Changing a minibinder for a VapC family toxin

The target, a type II toxin-antitoxin system VapC family toxin from Nitrobacteraceae: MKPALSGSVLYLDSNIFIYAVQKSHQWAEVAEGLLAAIEEGRVRAVASELVLAEVLAKPFADRNAAHIEQYQRLLSSGAGFSMAGVSREVLLLAAQLRGNKGLKLFDAIHVATAQLASRDYFLTQDERLGRALADQPKWLKLSEIM

The starting design, a 67-residue minibinder: DDDDDESDEDKEERKENAVEIAAAFFRAKDRKFRAAVASGDLEEAIDIIIRMIRFLERFIRNWEELQ

The two are predicted to dock like this:
Amino acid sequence: MKPALSGSVLYLDSNIFIYAVQKSHQWAEVAEGLLAAIEEGRVRAVASELVLAEVLAKPFADRNAAHIEQYQRLLSSGAGFSMAGVSREVLLLAAQLRGNKGLKLFDAIHVATAQLASRDYFLTQDERLGRALADQPKWLKLSEIM
Amino acid sequence: DDDDDESDEDKEERKENAVEIAAAFFRAKDRKFRAAVASGDLEEAIDIIIRMIRFLERFIRNWEELQ
């Protein structure tokens, strides 16, 4: 694995944002560093708007206004970062991935979004999700960055 | 892919990426640290230092594995 991050576009699943907001995970600081580089425009990244549904449920249930605000700020398009919609084409491909690979619905939507966006790398620590990519796009782990 | 025989070129690229991420992390933490000191929030300032230490420990371990 040898991406030049400054010349690549990363697809991010929900866990990078969770690590950065909750700060208790072993990868919290690395996730923060990566997100800081993206915010500065040094690394380009894409995430699905599906992430909003995945990450906001808990802070809404907990009435945690600070986390709600943090996630909404992190999940806004800006320099180097864009949010991809959950289109009909994404959903049709996700259904195919669910049927062929047995993926959970949200995982299939993430993989479909990354494939249709033709991103260079999919960043996830989830082994099952990473293997399901079948190198389209290539799987990148945080340990391969730091 | 966690293969055993990463090329020298691949290792060098990972070193460059790690330094870029580290630089971004420290720039962000420096801004927050200065703000915490200016506002007298010592607990926040110390927490930032602790998290910078955690980052450096991981950076060093990763760097040593690339040698």

The site took in the target's N-terminal loop, a helical face running from A28 to E40 with its flanking loops, and the C-terminal residues S143 to M146. It mixed nonpolar side chains such as L5, V30 and M146 with charged ones such as E29, E32 and R42. The binder met it with two helices. All structures and binding changes described here were computed, and none was observed in an experiment.

The first candidate carried F59->Y in the binder's second helix, where phenylalanine lay against the target's M146. Predicted binding was much weaker than for the starting design. The complex could not be placed reliably, so there were no new contacts to read, though a hydroxyl may be costly in such a nonpolar spot.

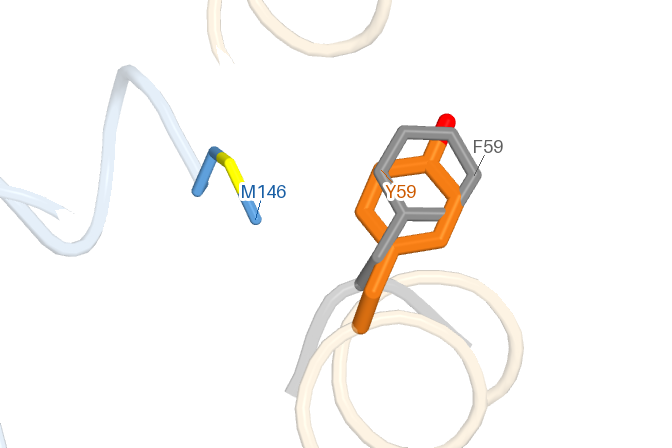
F59->Y near the target's M146, with the variant laid onto the earlier pose; in the close-ups the old side chain is gray, the new one orange and target residues blue. Dashes in these pictures mark polar contacts in a single prediction; the text goes by what most predictions agree on, which may be fewer bonds.

K29->R altered a first-helix lysine that formed a salt bridge with the target's E32. This candidate was expected to be a weaker binder. Arginine kept the bridge but also came close to the target's K23, and repulsion between the two positive charges may explain the loss.

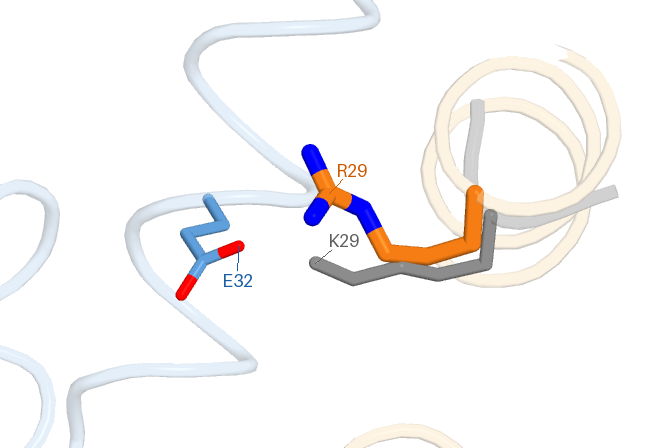
K29->R with the target's E32.

R14->H/F25->Y changed both ends of the first helix's contact face. R14 hydrogen-bonded to the target backbone at S143 and E144, while F25 covered the target's E29, E32 and G33. Together they made predicted binding much weaker. Histidine kept the hydrogen bonds and added contact with the target's I145, and tyrosine kept the same neighbors. The contacts offered no clear explanation, and neither change could be blamed alone.

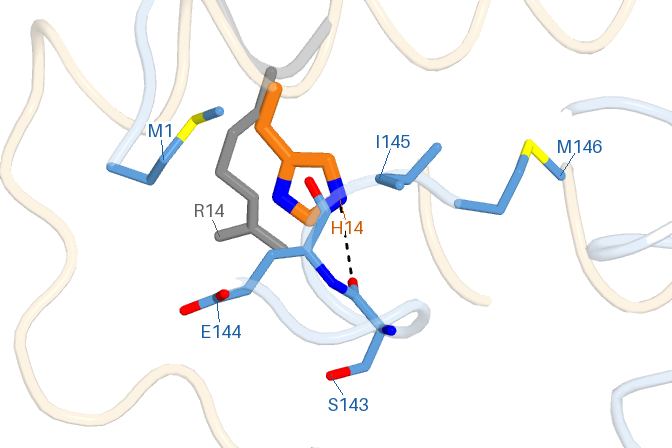
R14->H with the target's M1 and S143 to M146.

R54->G removed a second-helix side chain that rested on the target's E29. Predicted binding came out weaker. Glycine only grazed E29, and since it also tends to destabilize helices, both lost contact and a looser helix were plausible causes.

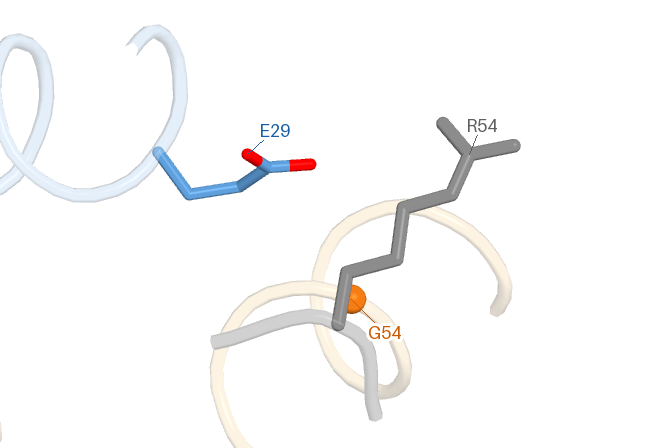
R54->G with the target's E29.

F25->Y/R51->K paired tyrosine at the ring over the target's E29, E32 and G33 with a change to R51, which formed salt bridges with E29 and E32 and sat near the target's K23. The candidate was expected to be a much weaker binder, and it gave no dependable model of the complex. Both candidates with Y25 had fared badly, which cast suspicion on it, but each carried a second change.

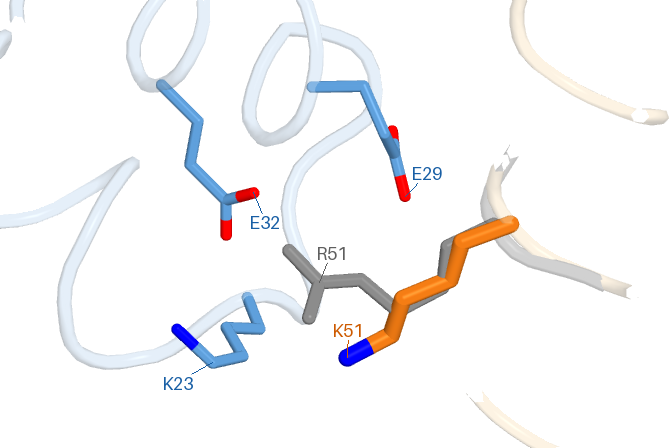
R51->K near the target's K23, E29 and E32, with the variant laid onto the earlier pose.

D10->L replaced a first-helix aspartate that touched the target's M1 and K2. Predicted binding stayed about the same, and the starting design remained the running best. Leucine hardly reached K2, suggesting that these contacts at the tip of the target's chain contributed little.

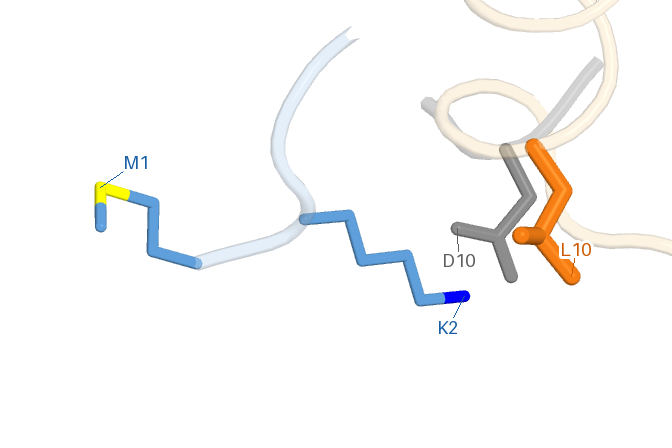
D10->L with the target's M1 and K2.

A18->M lengthened a small first-helix residue that touched the target's M146. Predicted binding was stronger, and this candidate became the running best. Methionine still met M146, and the binder's I21 now reached the target's I145, although the binder's R58 lost some contact. A long, flexible, nonpolar side chain probably filled the space beside the target's C-terminus better than alanine.

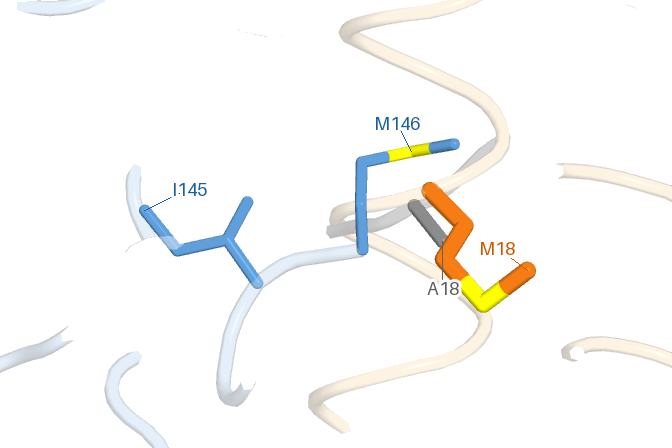
A18->M with the target's I145 and M146.

D3->Y fell in the binder's N-terminal loop, where aspartate had no lasting contact with the target. It left predicted binding essentially unchanged and was not kept. Tyrosine found no partner either, as might be expected this far from the interface.

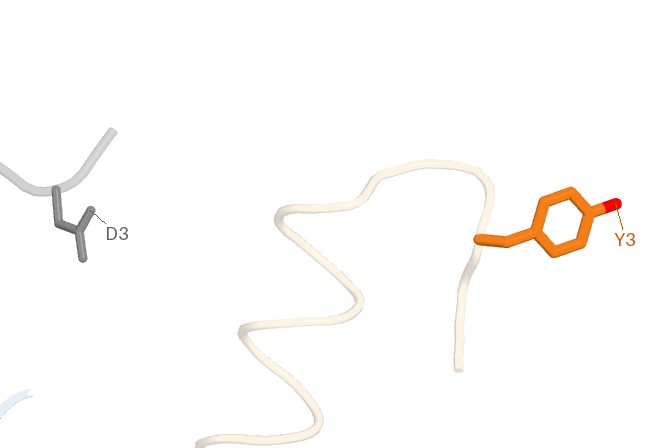
D3->Y, with the old binder laid onto the new pose and no target residue close enough to draw.

E20->I changed a first-helix glutamate that only brushed the target's S6, R42 and V43. The candidate was expected to be a stronger binder and took over as the running best, now holding M18 and I20. Isoleucine brushed the same residues plus the target's A37. Such light contacts explained little, but a nonpolar side chain may have suited the edge near A37 and V43 better than a charged one.

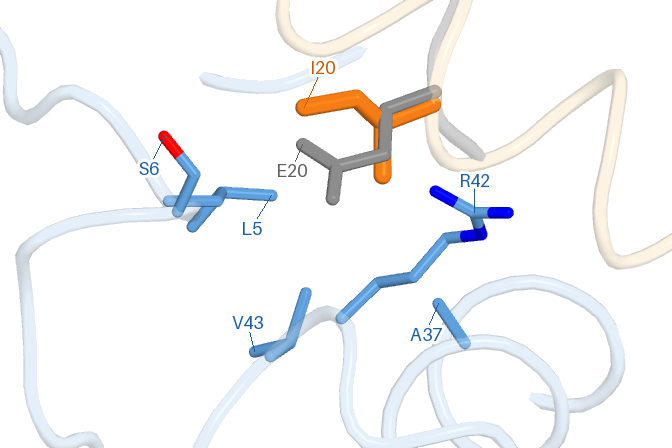
E20->I with the target's L5, S6, A37, R42 and V43.

R51->E/N62->M made two changes in the second helix. In the running best, R51 formed a salt bridge with the target's E29 and a hydrogen bond to the backbone of its K23, while N62 touched the target's M146 and hydrogen-bonded to its backbone. The pair weakened predicted binding. Glutamate formed a bridge to K23 but lost the one to E29 and sat near the target's negative E32. Methionine kept contact with M146 without the hydrogen bond. The charge reversal was a plausible cause, though it was not tested alone.

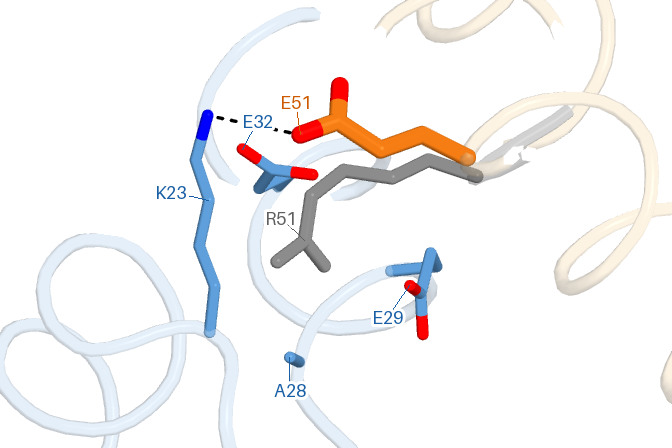
R51->E with the target's K23, A28, E29 and E32.

F55->H swapped a second-helix ring that lay against the target's E29, V30 and M146. Much weaker binding was predicted. Histidine held on to E29 and M146 but lost V30, and its smaller, more polar ring was probably a poor match for this largely nonpolar patch.

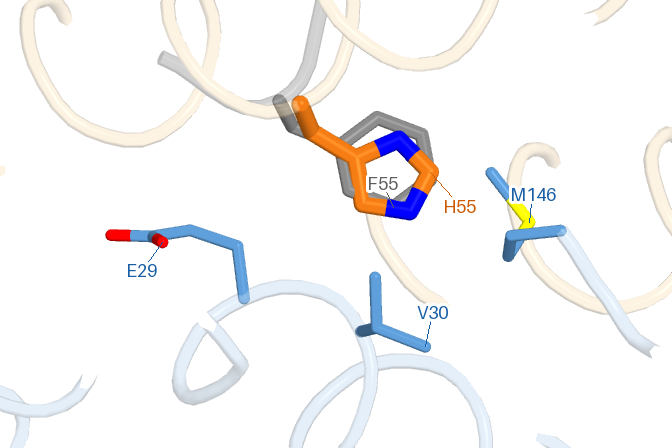
F55->H with the target's E29, V30 and M146.

R14->M replaced the arginine that touched the target's E144 and hydrogen-bonded to the backbone of its S143. There was no appreciable change in predicted binding, so the running best stood. Methionine kept the E144 contact without the hydrogen bond, which implied that the bond was dispensable.

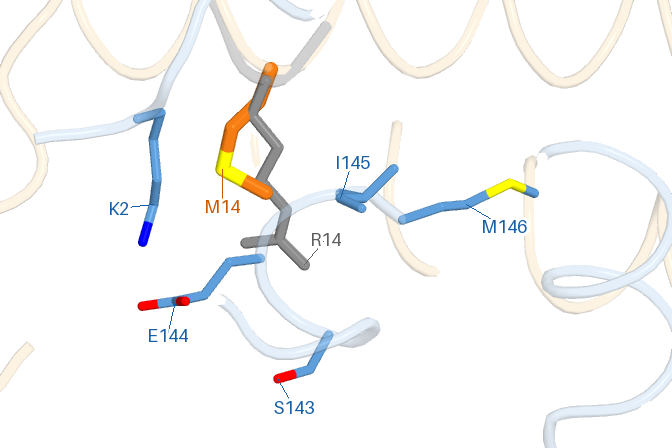
R14->M with the target's K2 and S143 to M146.

A24->N enlarged a first-helix alanine that sat against the target's A36 and A37. This candidate was expected to be a much weaker binder, and its position on the target was uncertain. Alanines facing one another let helices approach closely, so there was likely little room for a larger, polar side chain.

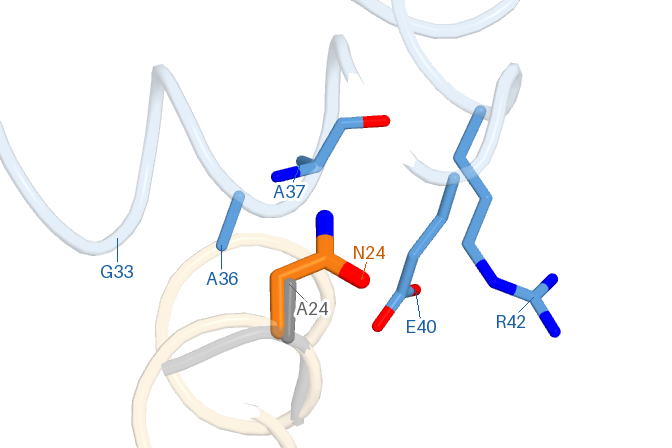
A24->N near the target's G33, A36, A37, E40 and R42, with the variant laid onto the earlier pose.

D10->Y/M18->V changed two first-helix residues. D10 now touched the target's K2 and hydrogen-bonded to its backbone, and M18 lay against the target's M146. Predicted binding was weaker. Tyrosine stayed on K2 without the hydrogen bond, and valine still touched M146. Short, branched valine may have filled the space less well than methionine, which would fit the earlier gain over alanine, but tyrosine could also have contributed.

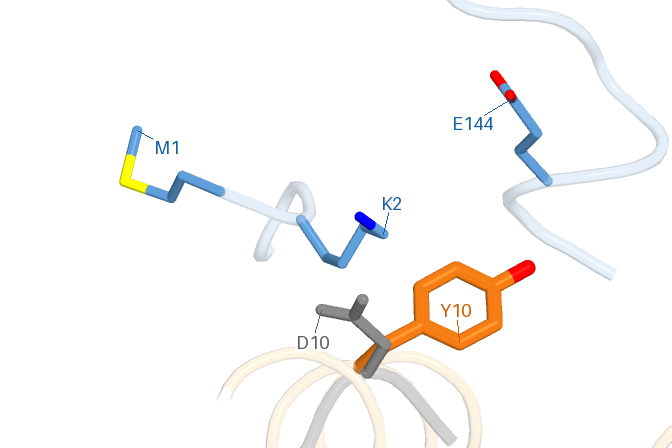
D10->Y with the target's M1, K2 and E144.

F55->Y added a hydroxyl to the ring on the target's E29, V30 and M146. The result was weaker predicted binding. Tyrosine kept all these neighbors, but the binder's I21 and F59 both lost contact with M146. Taken with the histidine result, this suggested that the position favored a fully nonpolar ring.

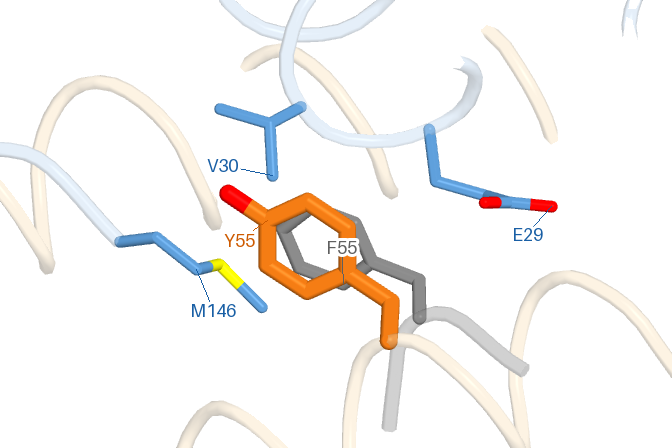
F55->Y with the target's E29, V30 and M146.

N17->E changed a first-helix asparagine that hydrogen-bonded to the target backbone at P3 and L5 and touched L5 as well. Predicted binding was much weaker, and no reliable complex emerged. An asparagine amide can both donate and accept hydrogen bonds, whereas glutamate is longer, charged and normally only accepts, so it probably could not hold that backbone in the same way.

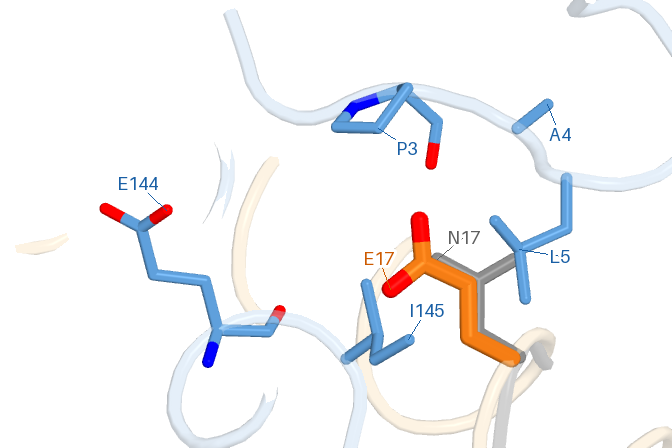
N17->E near the target's P3, A4, L5, E144 and I145, with the variant laid onto the earlier pose.

E13->I/A23->E changed two residues of the first helix. E13 rested on the target's P3 and A4, and A23 had no consistent contact. The candidate was expected to be a stronger binder, and both changes joined the running best. Isoleucine lay against the target's K2 and A4, while E23 formed a salt bridge with the target's R42, which the binder's I20 now also met more fully. The nonpolar contact, the new charge pair or both could have supplied the gain.

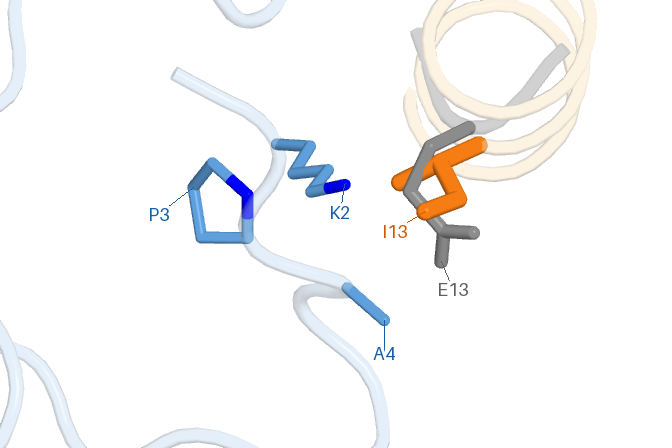
E13->I with the target's K2, P3 and A4.

I21->M altered a central first-helix residue that touched the target's L5, G33, I145 and M146. Predicted binding became weaker. Methionine reached the target's V30 and L34 but gave up M146, as did the binder's N62. Compact isoleucine may simply have fitted this hollow better, despite methionine's longer reach.

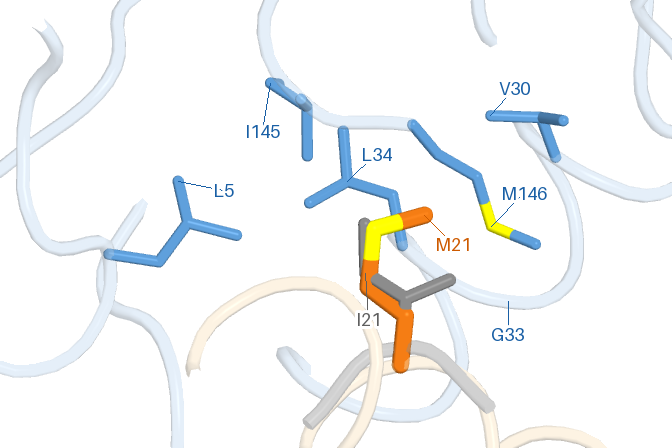
I21->M with the target's L5, V30, G33, L34, I145 and M146.

R14->M/N62->I replaced two residues that hydrogen-bonded to the target backbone, R14 at S143 and N62 at M146. Predicted binding was about level with the running best, and the pair was not kept. M14 only skimmed the target's two ends, and I62 stayed against M146. Both hydrogen bonds were lost at little apparent cost, so neither seemed essential.

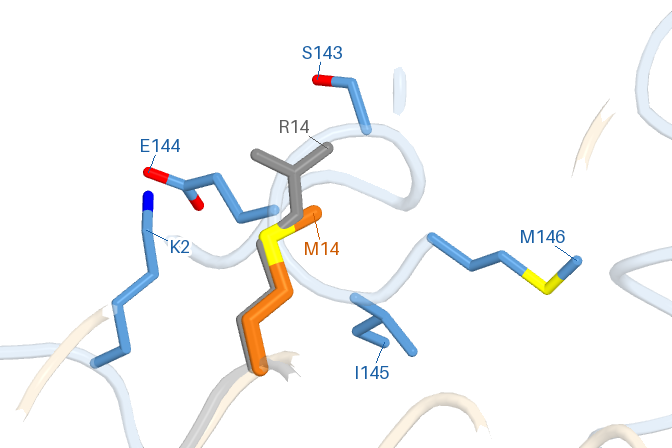
R14->M with the target's K2 and S143 to M146.

The best design overall carried E13->I/A18->M/E20->I/A23->E. It was expected to be a much stronger binder than the starting design, and its interface was modelled with confidence.

The final sequence: DDDDDESDEDKEIRKENMVIIAEAFFRAKDRKFRAAVASGDLEEAIDIIIRMIRFLERFIRNWEELQ

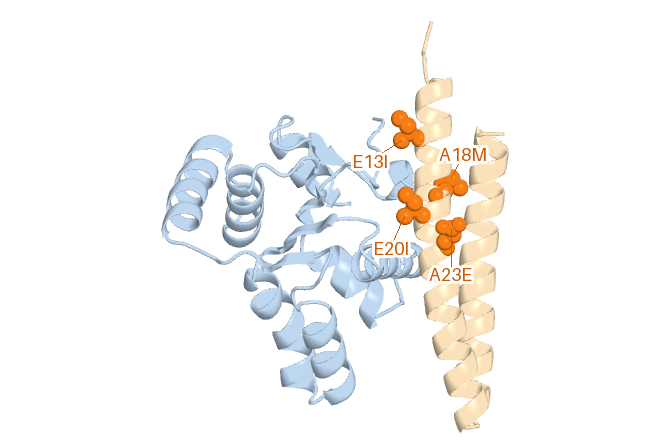
The whole final complex, with the target in pale blue, the binder in pale orange and side chains that differ from the start as orange spheres.

For this target, the predictions favored a close-fitting nonpolar center around its L5, V30, I145 and M146, supplied by methionine at binder position 18, isoleucine at 21 and phenylalanine at 55 and 59. They also favored a small alanine at 24 against the target's A36 and A37, and asparagine at 17 to hydrogen-bond with the backbone of its N-terminal loop. Phenylalanine at 25 was the safer choice over the target's G33, though tyrosine was never tried there alone.

At the rim, the preferred design set the binder's K29, R51 and R54 against the target's acidic E29 and E32, and placed isoleucine at 20 near the target's R42. Isoleucine at 13 and a glutamate at 23 that paired with R42 were favored as a pair. Binder positions 3, 10, 14 and 62 each tolerated at least one replacement. The predictions argued against polar rings at 55 and 59, a larger polar residue at 24, glutamate at 17, methionine at 21, arginine at 29 and glycine at 54.